Notes on a computed minibinder for a rosid glutathione S-transferase

The surface covered here is a mostly helical face of the target, bordered by loops and by the tail of its chain. It has a greasy center of phenylalanine, leucine and methionine, a tryptophan near the tail, and several lysines and arginines around them. The target is a glutathione S-transferase from rosids, and the binder is an 80-residue minibinder. Every structure and every outcome below is computed, and none has been checked by experiment.

Target sequence: MEEVKLHSFWPSPYCYRVIWALKLKGIRYEYVEEDLSIKSQALLQYNPIHKKVPVLVHGGKPIVESMVILEYIEETWPDHPLLPKDAYERAIARFWIQFGIDKIKLRKNISLVIQGMTFFAFFRATEEEKEKAATQVLEVLKILEEQCLGDKKFFGGENIGMVDIAYGWLAHWFEASEEMVGVKLVEPSTLPRLHAWIQRLKEIPVIKENLPDRERLLVHFRRLRQMFLWDSSM
Starting binder, the first template: TKIKKIKKEIKKLIKELKKLKEKAFKKFDDDGDFDDVEWLLPQIEKIKAKIEKLKKELKKLKGHTTGGSGGDDVRNRRRW

Predicted starting complex, target first:
């Protein structure tokens, strides 16, 4: 059996996508913690273009980008499928995964919010910016709740699938972001279905047992947020 | 003077910090990825620490020179 190694960074939600997928598939792997400030020689060799984690090394061959790695895992170890069997349903799952990672910019009077940029704008928002940033995040979350999750238990239906893994950062990490900003968006009154989904997701043993320590994550997020909020007059 | 040198160094460090902050914003705007700016964290924190140390030293020097002290010239000559 060929070796499986995951080059990872402990607070990264992108690395946790891979951890959850491997564990759901029952695949043993070696965890390799990276220090992104100095980036190991192995990391630079395996991912020379982006020099980022996660990197999955399978039989000495590197695979990069979290969602690409998830597709590789699904194809390589087809047991316990994370994508639907039906081709149409699989296409719809991939559409919603893409919706969460699209980086589309519109000019002039129309702005298609790049989902990652919207959540990062919320994370780094000043007191004056946070209301507008929160509104933009809420719009994205309402689309996801109403048009993707609907009345389903999980995005994958009765069981978690690849869409659930792709959006799993909405648990734990986004909760930490809400705490840092001081604005709660995912509540039973505003987003009842997403709120319930987050609670169900966090009770799945693979997820529950594989989250970064909350207090350590908050300290790390505070450091990151201060990088953007530092006042030069101080 | 020593105060003038410290003020000049603080201004230099603030300018350098501004450049790093702009780089972080640009990476964030391009990629929307926390991991992309992780390598900037220690550099920014190091510069902030230098600025704070220099500001404390500056405050100490200004407090020492803002008024008379026990060893000040005029007061000593009049104590007998």
């Amino acid at each position: 059996m060929e070796e499986v190694k995951l080059h990872s960074f402990w607070p990264s939600p992108y690395c946790y996508r891979v951890i959850w997928a491997l564990k759901l598939k029952g695949i043993r792997y070696e965890y390799v913690e990276e220090d992104l400030s100095i980036k190991s020689q192995a990391l630079l060799q395996y991912n020379p273009i982006h020099k980022k984690v996660p990197v999955l090394v399978h039989g000495g061959k590197p695979i990069v980008e979290s969602m690409v790695i998830l597709e590789y895992i699904e194809e390589t170890w087809p047991d316990h499928p994370l994508l639907p069997k039906d081709a149409y349903e699989r296409a719809i799952a991939r559409f919603w995964i893409q919706f969460g990672i699209d980086k589309i910019k519109l000019r002039k009077n129309i702005s298609l919010v790049i989902q990652g940029m919207t959540f990062f704008a919320f994370f780094r928002a000043t007191e004056e910016e946070k209301e507008k940033a929160a509104t933009q995040v809420l719009e994205v979350l309402k689309i996801l709740e109403e048009q993707c999750l609907g009345d389903k238990k999980f995005f994958g239906g009765e069981n978690i699938g690849m869409v659930d893994i792709a959006y799993g950062w909405l648990a734990h990490w986004f909760e930490a972001s809400e705490e840092m900003v001081g604005v709660k968006l995912v509540e039973p009154s505003t987003l009842p279905r997403l709120h319930a989904w987050i609670q169900r997701l966090k009770e799945i043993p693979v997820i529950k047992e594989n989250l970064p320590d909350r207090e350590r994550l908050l300290v790390h997020f505070r450091r990151l947020r201060q990088m953007f909020l530092w006042d030069s007059s101080m | 003077t020593k105060i003038k040198k410290i003020k000049k160094e603080i201004k230099k460090l603030i300018k350098e910090l501004k450049k790093l902050k702009e780089k972080a914003f640009k990476k964030f705007d391009d990629d929307g990825d926390f991991d992309d700016v992780e390598w900037l964290l220690p550099q920014i924190e190091k510069i902030k620490a230098k600025i704070e140390k220099l500001k404390k030293e500056l405050k100490k020097l200004k407090g020492h020179t803002t008024g008379g002290s026990g060893g000040d010239d005029v007061r000593n000559r009049r104590r007998w």

Two binder helices do the work. Binder F25, F28 and F34 lie against target F120, F123, R124 and F228, while L17 and K48 touch target W230. Acids sit opposite bases: binder D29 with target R124, D33 and D36 with K52, E45 with R223. Each mutant below is compared with the template of the moment, and a mutant replaces it only when the text says so.

Take the mutant L17M/F34I. In silico it performs level with the template, which is kept. Binder residue 17, in the first helix, packs on target W230 as leucine and as methionine. At the start of the second helix, F34 packs on target F120 and F123; isoleucine keeps only F120, while binder F25 gains it. Probably one greasy side chain can stand in for another here.

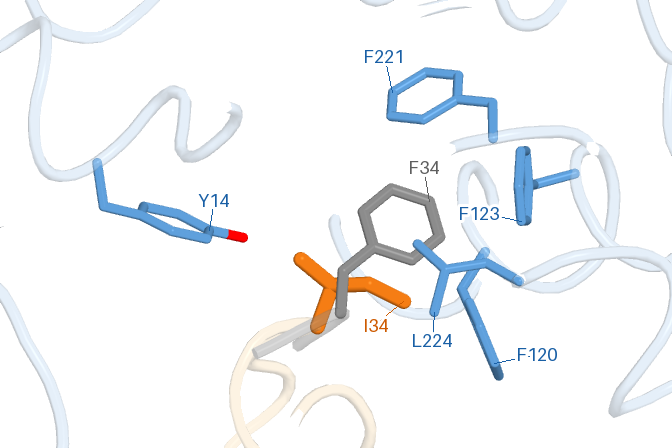
Close-up of F34I, with the old side chain gray, the new one orange and target residues Y14, F120, F123, F221 and L224 blue. These views use one predicted model apiece and draw its polar contacts as dashes; a bond that most other predictions lack is treated as absent in the text.

The next mutant is K21W/D33L/V37I/L41V, and it underperforms the template in silico. The model finds no reliable placement for it, so its new contacts cannot be read. In the template, K21 packs on target F228 and bonds to the backbone of W230, D33 pairs with K52, and V37 and L41 pack around M227. Leucine cannot form the salt bridge to K52, a likely part of the cost, though the four substitutions are not separated. The template stays.

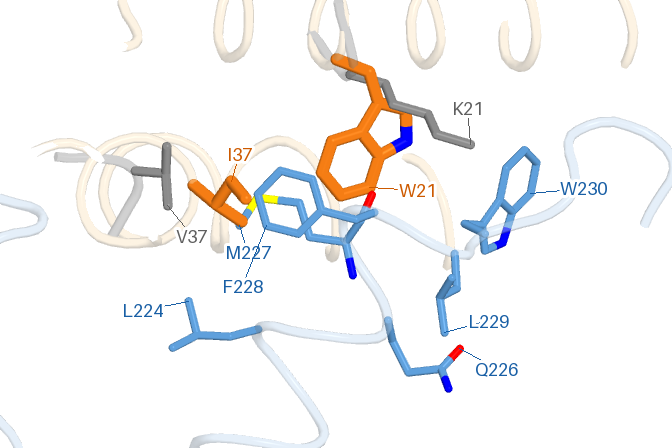
Close-up of K21W and V37I, laid onto the earlier design's pose, near target residues L224, Q226, M227, F228, L229 and W230.

With F34Y/K48Y, the modelled interaction is about as strong as before, and the template does not change. Y34 still packs on target F120, giving up F123 for F221 and L224. Y48 packs on W230, as the lysine did, and binder K21 shifts from F228 to W230. Tyrosine's ring probably preserves enough greasy contact at position 34.

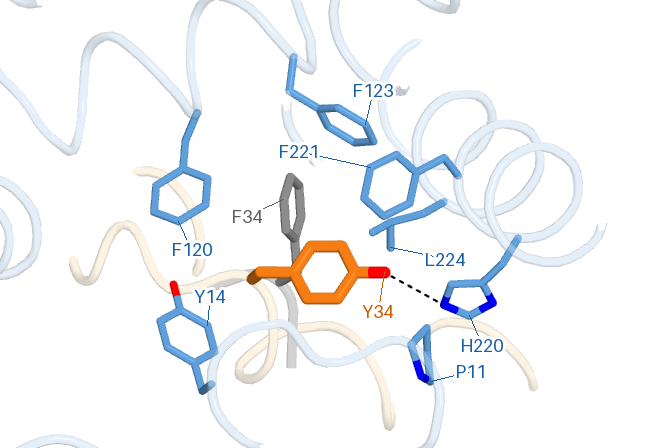
Close-up of F34Y, with target residues P11, Y14, F120, F123, H220, F221 and L224.

F28A/E38R gives a weaker modelled interaction, and the template is retained. F28 packs on target F120, R124 and F228. E38, in the second helix, packs on F9, L36 and L224 and hydrogen-bonds to H220. The mutant's pose is too uncertain to show what replaces these contacts. Arginine is longer than glutamate and opposite in charge, so it probably cannot take over the same role, but the alanine could also contribute.

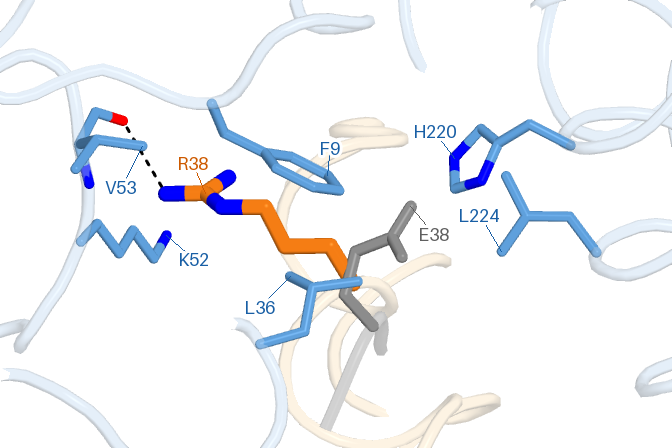
Close-up of E38R, with target residues F9, L36, K52, V53, H220 and L224.

Next comes D35W/E45Q/K55Q, which is predicted to bind less well than the template and is set aside. D35 hydrogen-bonds to target S12, E45 forms a salt bridge with R223, and K55 packs on M234. No dependable pose shows what the new side chains do. Glutamine has no charge to pair with R223, which may explain some of the loss; the share due to tryptophan is unknown.

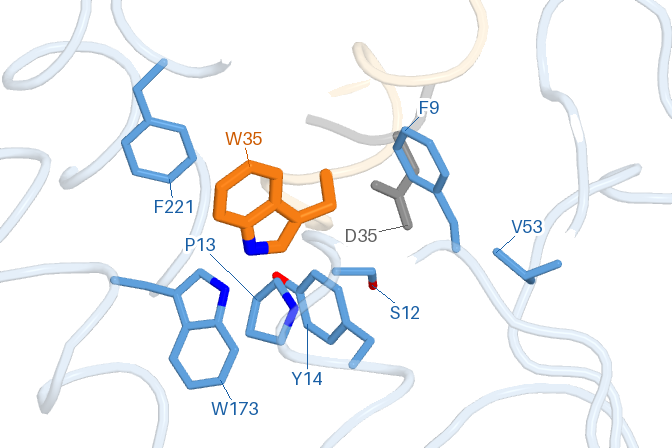
Close-up of D35W, with target residues F9, S12, P13, Y14, V53, W173 and F221.

The mutant L17I/F25Y ties with the template, which carries on. I17 still packs on target W230. Y25 keeps R124 and F228, adds F120, and hydrogen-bonds to R124. Elsewhere, binder F28 gains G116 and W39 gains L36, while E38 exchanges packing on L36 for H220 and K55 loses M234. The contact changes do not explain why the richer set at position 25 brings no overall gain.

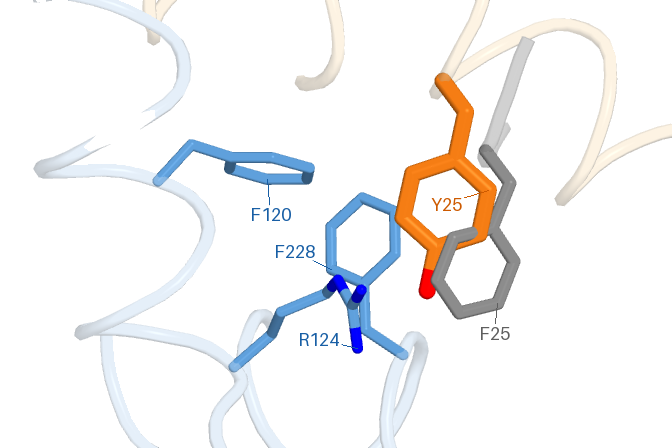
Close-up of F25Y, with target residues F120, R124 and F228.

For D29G/D31E/E38K/E45S, the modelled interaction becomes far weaker, so the template holds. D29 and E45 form salt bridges with target R124 and R223, and E38 bonds to H220; D31 only brushes K103. The mutant has no trustworthy pose. Three of the four substitutions remove an acid, and losing negative charge opposite arginines is a plausible cause, though no single substitution can be blamed.

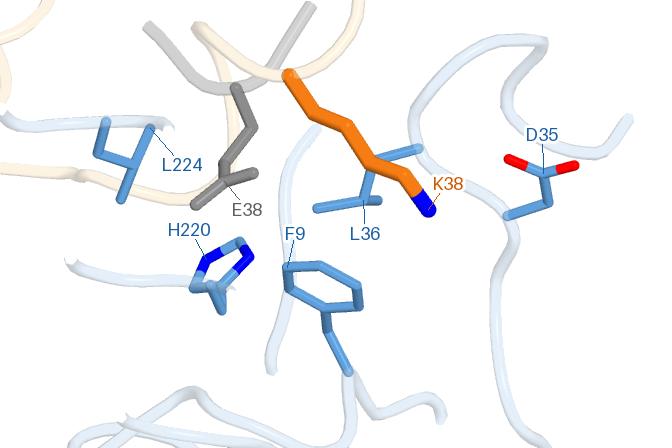
Close-up of E38K, with target residues F9, L36, H220 and L224 and the binder's own D35.

K21R/D29R/F34I/E52Q leaves the predicted strength essentially where it was, and the template with it. R21 packs on target M227 and W230, replacing K21's contact with F228 and its bond to the W230 backbone. R29 loses the salt bridge to R124 and only grazes K103 and M117. I34 moves to F228, and Q52 loses a light touch on M234. Binder F25 trades R124 for F120, and K48 leaves W230. The D29 salt bridge may be dispensable here, or its loss may be offset elsewhere.

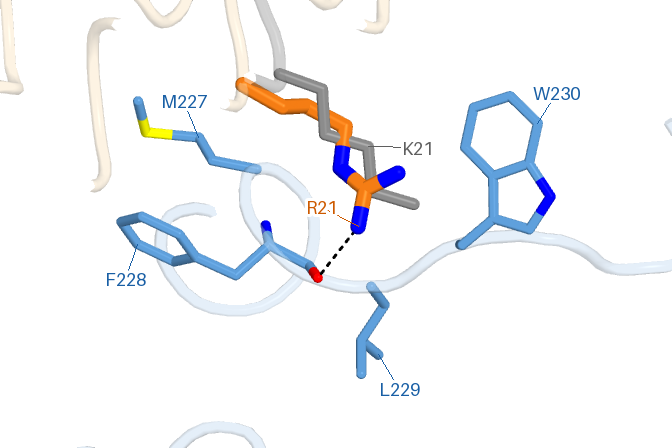
Close-up of K21R, with target residues M227, F228, L229 and W230.

I14Q/D29K also matches the template without displacing it. I14 hardly touches target S232, whereas Q14 packs on M234 and bonds to its backbone. K29 has no lasting contact, so the salt bridge to R124 is gone. Binder K21 now bonds to the backbone of L229 instead of W230 and leaves F228; L17 loses W230, and F25 gains F120. The new polar contact at the target's tail may balance some of these losses.

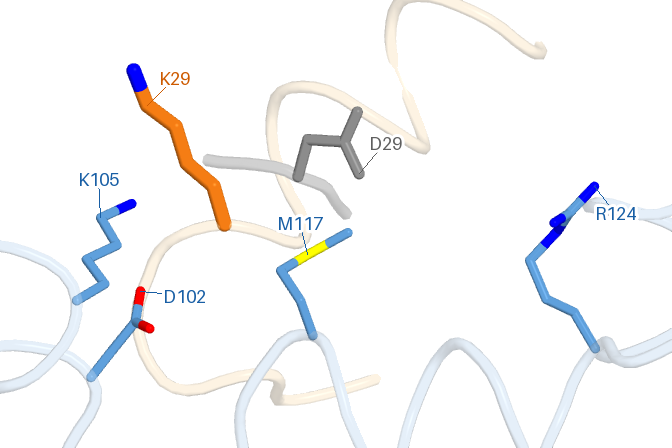
Close-up of D29K, with target residues D102, K105, M117 and R124.

In F25Y/F34R/L40R, the modelled interaction weakens, and the template is unchanged. F25 packs on target R124 and F228, F34 on F120 and F123, and L40 on nothing in the target. The mutant's placement is unresolved. A charged arginine is probably a poor replacement for phenylalanine against two target phenylalanines, but the three substitutions arrive together.

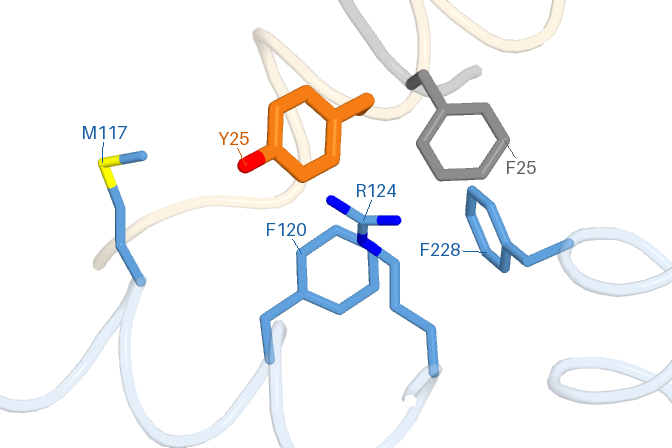
Close-up of F25Y, with target residues M117, F120, R124 and F228.

K5R/D35Q outperforms the template in silico and becomes the new one. Residue 5 touches no target residue in either form. D35 bonds to target S12; Q35 instead packs on L36, K52 and V53 and bonds to the backbone of V53. Around it, binder D31 gains a salt bridge with K52, W39 gains L36, E38 trades L36 for H220, and F25 loses R124. Glutamine's longer, neutral side chain probably reaches more of this loop.

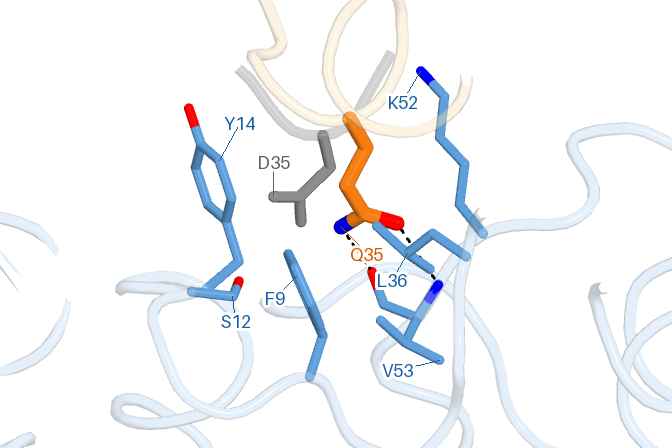
Close-up of D35Q, with target residues F9, S12, Y14, L36, K52 and V53.

Against this template, I14V/D31T/F34E underperforms and is not kept. V14 loses a faint touch on target S232. T31 lacks D31's salt bridge with K52 and the bond from D31's backbone to K103. E34 gives up F120 and F123, keeps L224 and bonds to H220, where binder E38 loses its own bond and packing. V37 also loses F228, while F25 gains R124 and I51 gains M234. Placing a charge at greasy position 34 is a likely cost, not an isolated one.

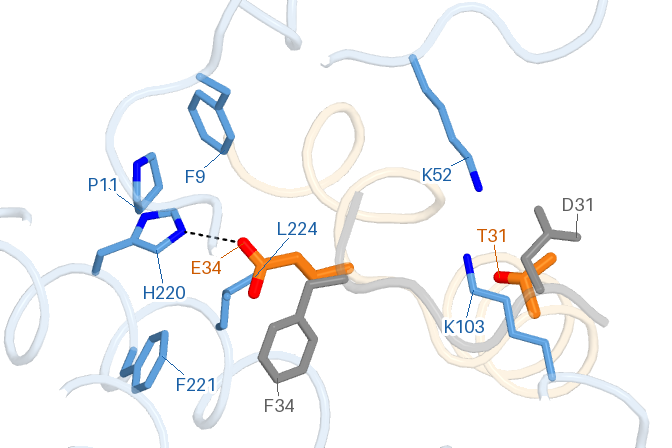
Close-up of F34E and D31T, with target residues F9, P11, K52, K103, H220, F221 and L224.

F25Y/D33E is predicted to be weaker too, so the template remains. Yet E33 retains the salt bridge with target K52, Y25 keeps F228 and adds R124, and binder E38 gains L36. Nothing in these contacts accounts for the drop.

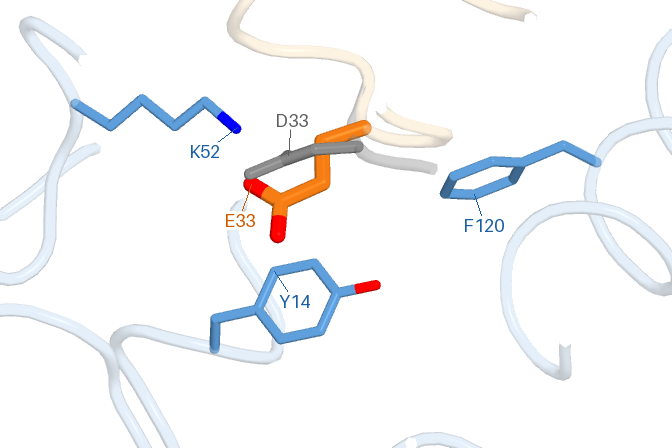
Close-up of D33E, with target residues Y14, K52 and F120.

D29N/F34N likewise falls below the template and is dropped. In this template D29 only lightly touches target M117 and R124, while F34 packs on F120, F123 and L224. The mutant's pose cannot be relied on. Asparagine is smaller and more polar than phenylalanine, so it probably fills the greasy site poorly; the part played by D29N is unclear.

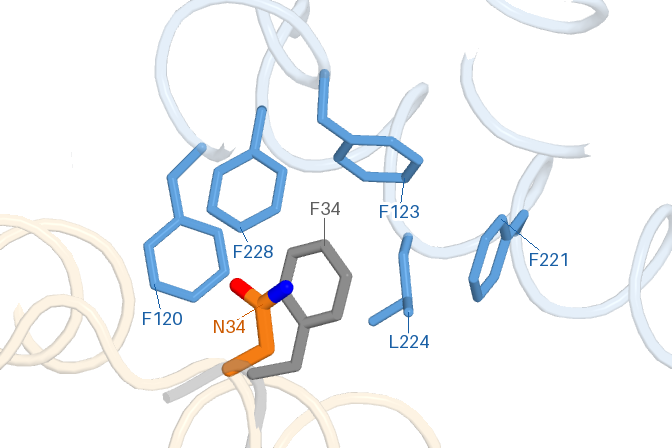
Close-up of F34N, with target residues F120, F123, F221, L224 and F228.

The mutant K21Q/F28A/I44F is far better in silico and takes over as the template. K21 bonds to the backbone of target M227 and W230; Q21 keeps both bonds and adds F228. A28 still packs on F120 and gains F228. F44 keeps M227 and, probably because its side chain is larger, also reaches W230. Binder A24 gains F228, F25 gains R124 and E38 gains L36, against the loss of W39 on L36 and K55's bond to the M234 backbone. The three substitutions cannot be ranked. F28A also appears in a weaker mutant above, so its partners matter.

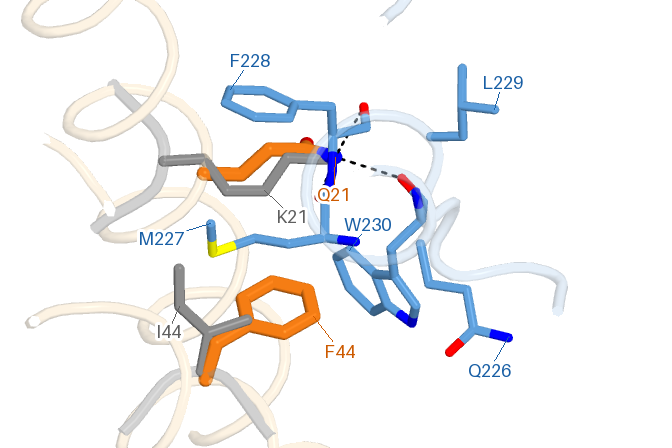
Close-up of K21Q and I44F, with target residues Q226, M227, F228, L229 and W230.

Now Q21E/K48R, where the modelled interaction gets far weaker and the template stands. E21 loses all three bonds to the target backbone, keeping a hydrogen bond to W230 and packing on it. R48 only skims Q226 and W230, where K48 packs on W230. Binder I14 gains M234 and F44 gains Q226. Exchanging neutral glutamine for a charged acid probably disrupts the backbone bonding, though K48R may add to the damage.

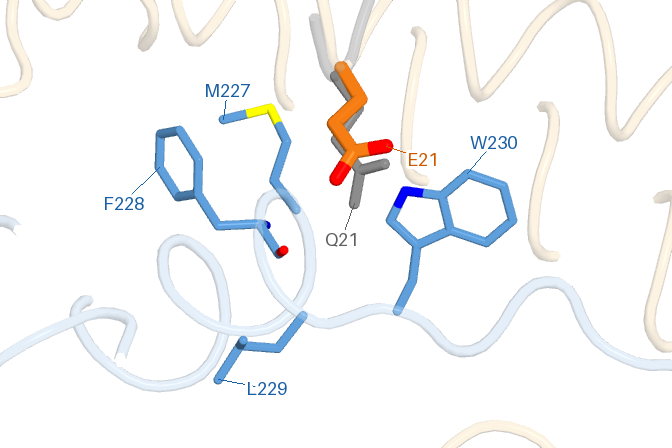
Close-up of Q21E, with target residues M227, F228, L229 and W230.

F25H/P42L/N76R/W80V strengthens the modelled interaction and is the new template. F25 packs on target R124 and F228; H25 packs on F228 and hydrogen-bonds to both R124 and the backbone of F228. L42 packs on S37 just as P42 did, and residues 76 and 80 touch no target residue before or after. Binder A28 gains R124, while V37 loses M227 and K48 loses W230. Histidine is both aromatic and polar, which probably suits this spot, but its effect is not isolated.

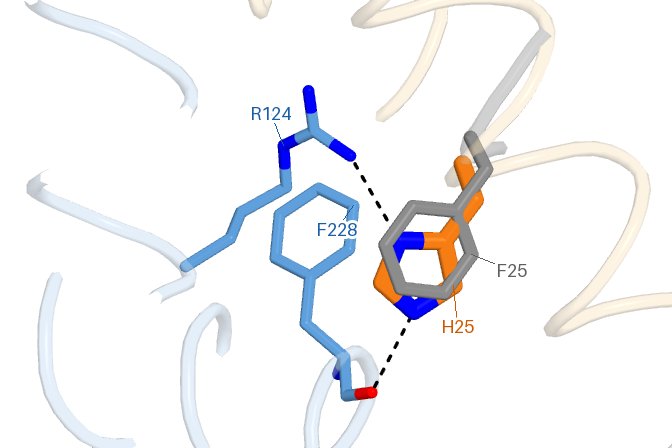
Close-up of F25H, with target residues R124 and F228.

D30W/D36S/L40Q/K55Q comes out even with the template, which is not replaced. W30 packs on target R107 where D30 only brushes K105. S36 loses the salt bridges to K39 and K52, Q40 grazes M227 as the leucine did, and Q55 loses a slight contact with M234. H25 gains a bond from its own backbone to R124, Q35 gains F9, and V37 gains M227. These gains may offset the lost charge pairs.

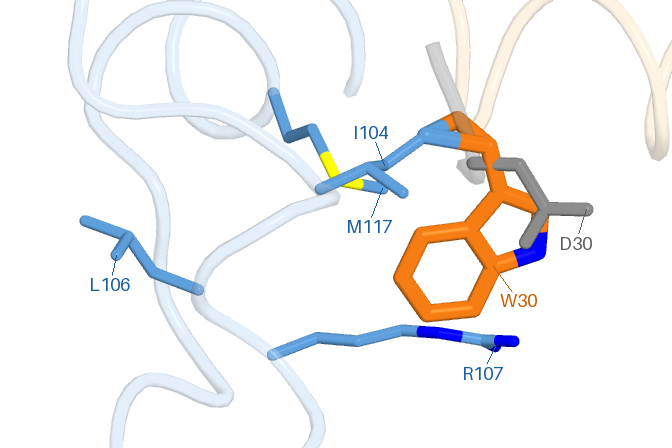
Close-up of D30W, with target residues I104, L106, R107 and M117.

The best design overall is therefore the F25H/P42L/N76R/W80V mutant, which also carries K5R, D35Q, K21Q, F28A and I44F. Its modelled interaction is far stronger than the starting binder's, with a confident predicted interface.

Best binder sequence: TKIKRIKKEIKKLIKELKKLQEKAHKKADDDGDFQDVEWLLLQFEKIKAKIEKLKKELKKLKGHTTGGSGGDDVRRRRRV

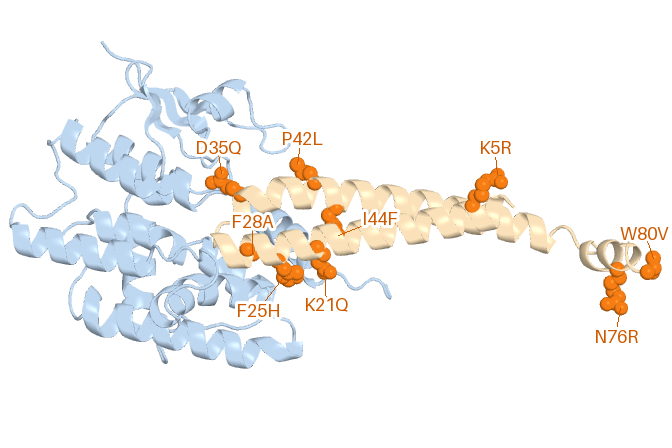
The whole final complex, with the target pale blue, the binder pale orange and the side chains that differ from the start shown as orange spheres.

What does this target want from a binder? The predictions favor a greasy side chain at binder position 34, facing target F120, F123 and L224: phenylalanine, tyrosine and isoleucine all hold up, while arginine, glutamate and asparagine appear only in weaker mutants. At position 21 they favor neutral glutamine, bonding to the backbone of M227, F228 and W230, and warn against glutamate. Position 44 suits a large aromatic against M227 and W230, and position 25 an aromatic that can also bond near R124 and F228. Tyrosine at 25 gives mixed results, so histidine looks the better choice. At position 35, glutamine suits the L36, K52 and V53 loop. Position 17 needs only a greasy contact with W230.

Charge needs more care. Keeping E38 near H220 and E45 opposite R223 is sensible, since their replacements occur only in weaker mutants. D33 opposite K52 is also worth keeping, although even glutamate there accompanies a loss. The acids at 29 and 36 seem more negotiable, because mutants without their salt bridges can still match the template. Most of these substitutions were made in company, so they are best treated as leads to test one at a time.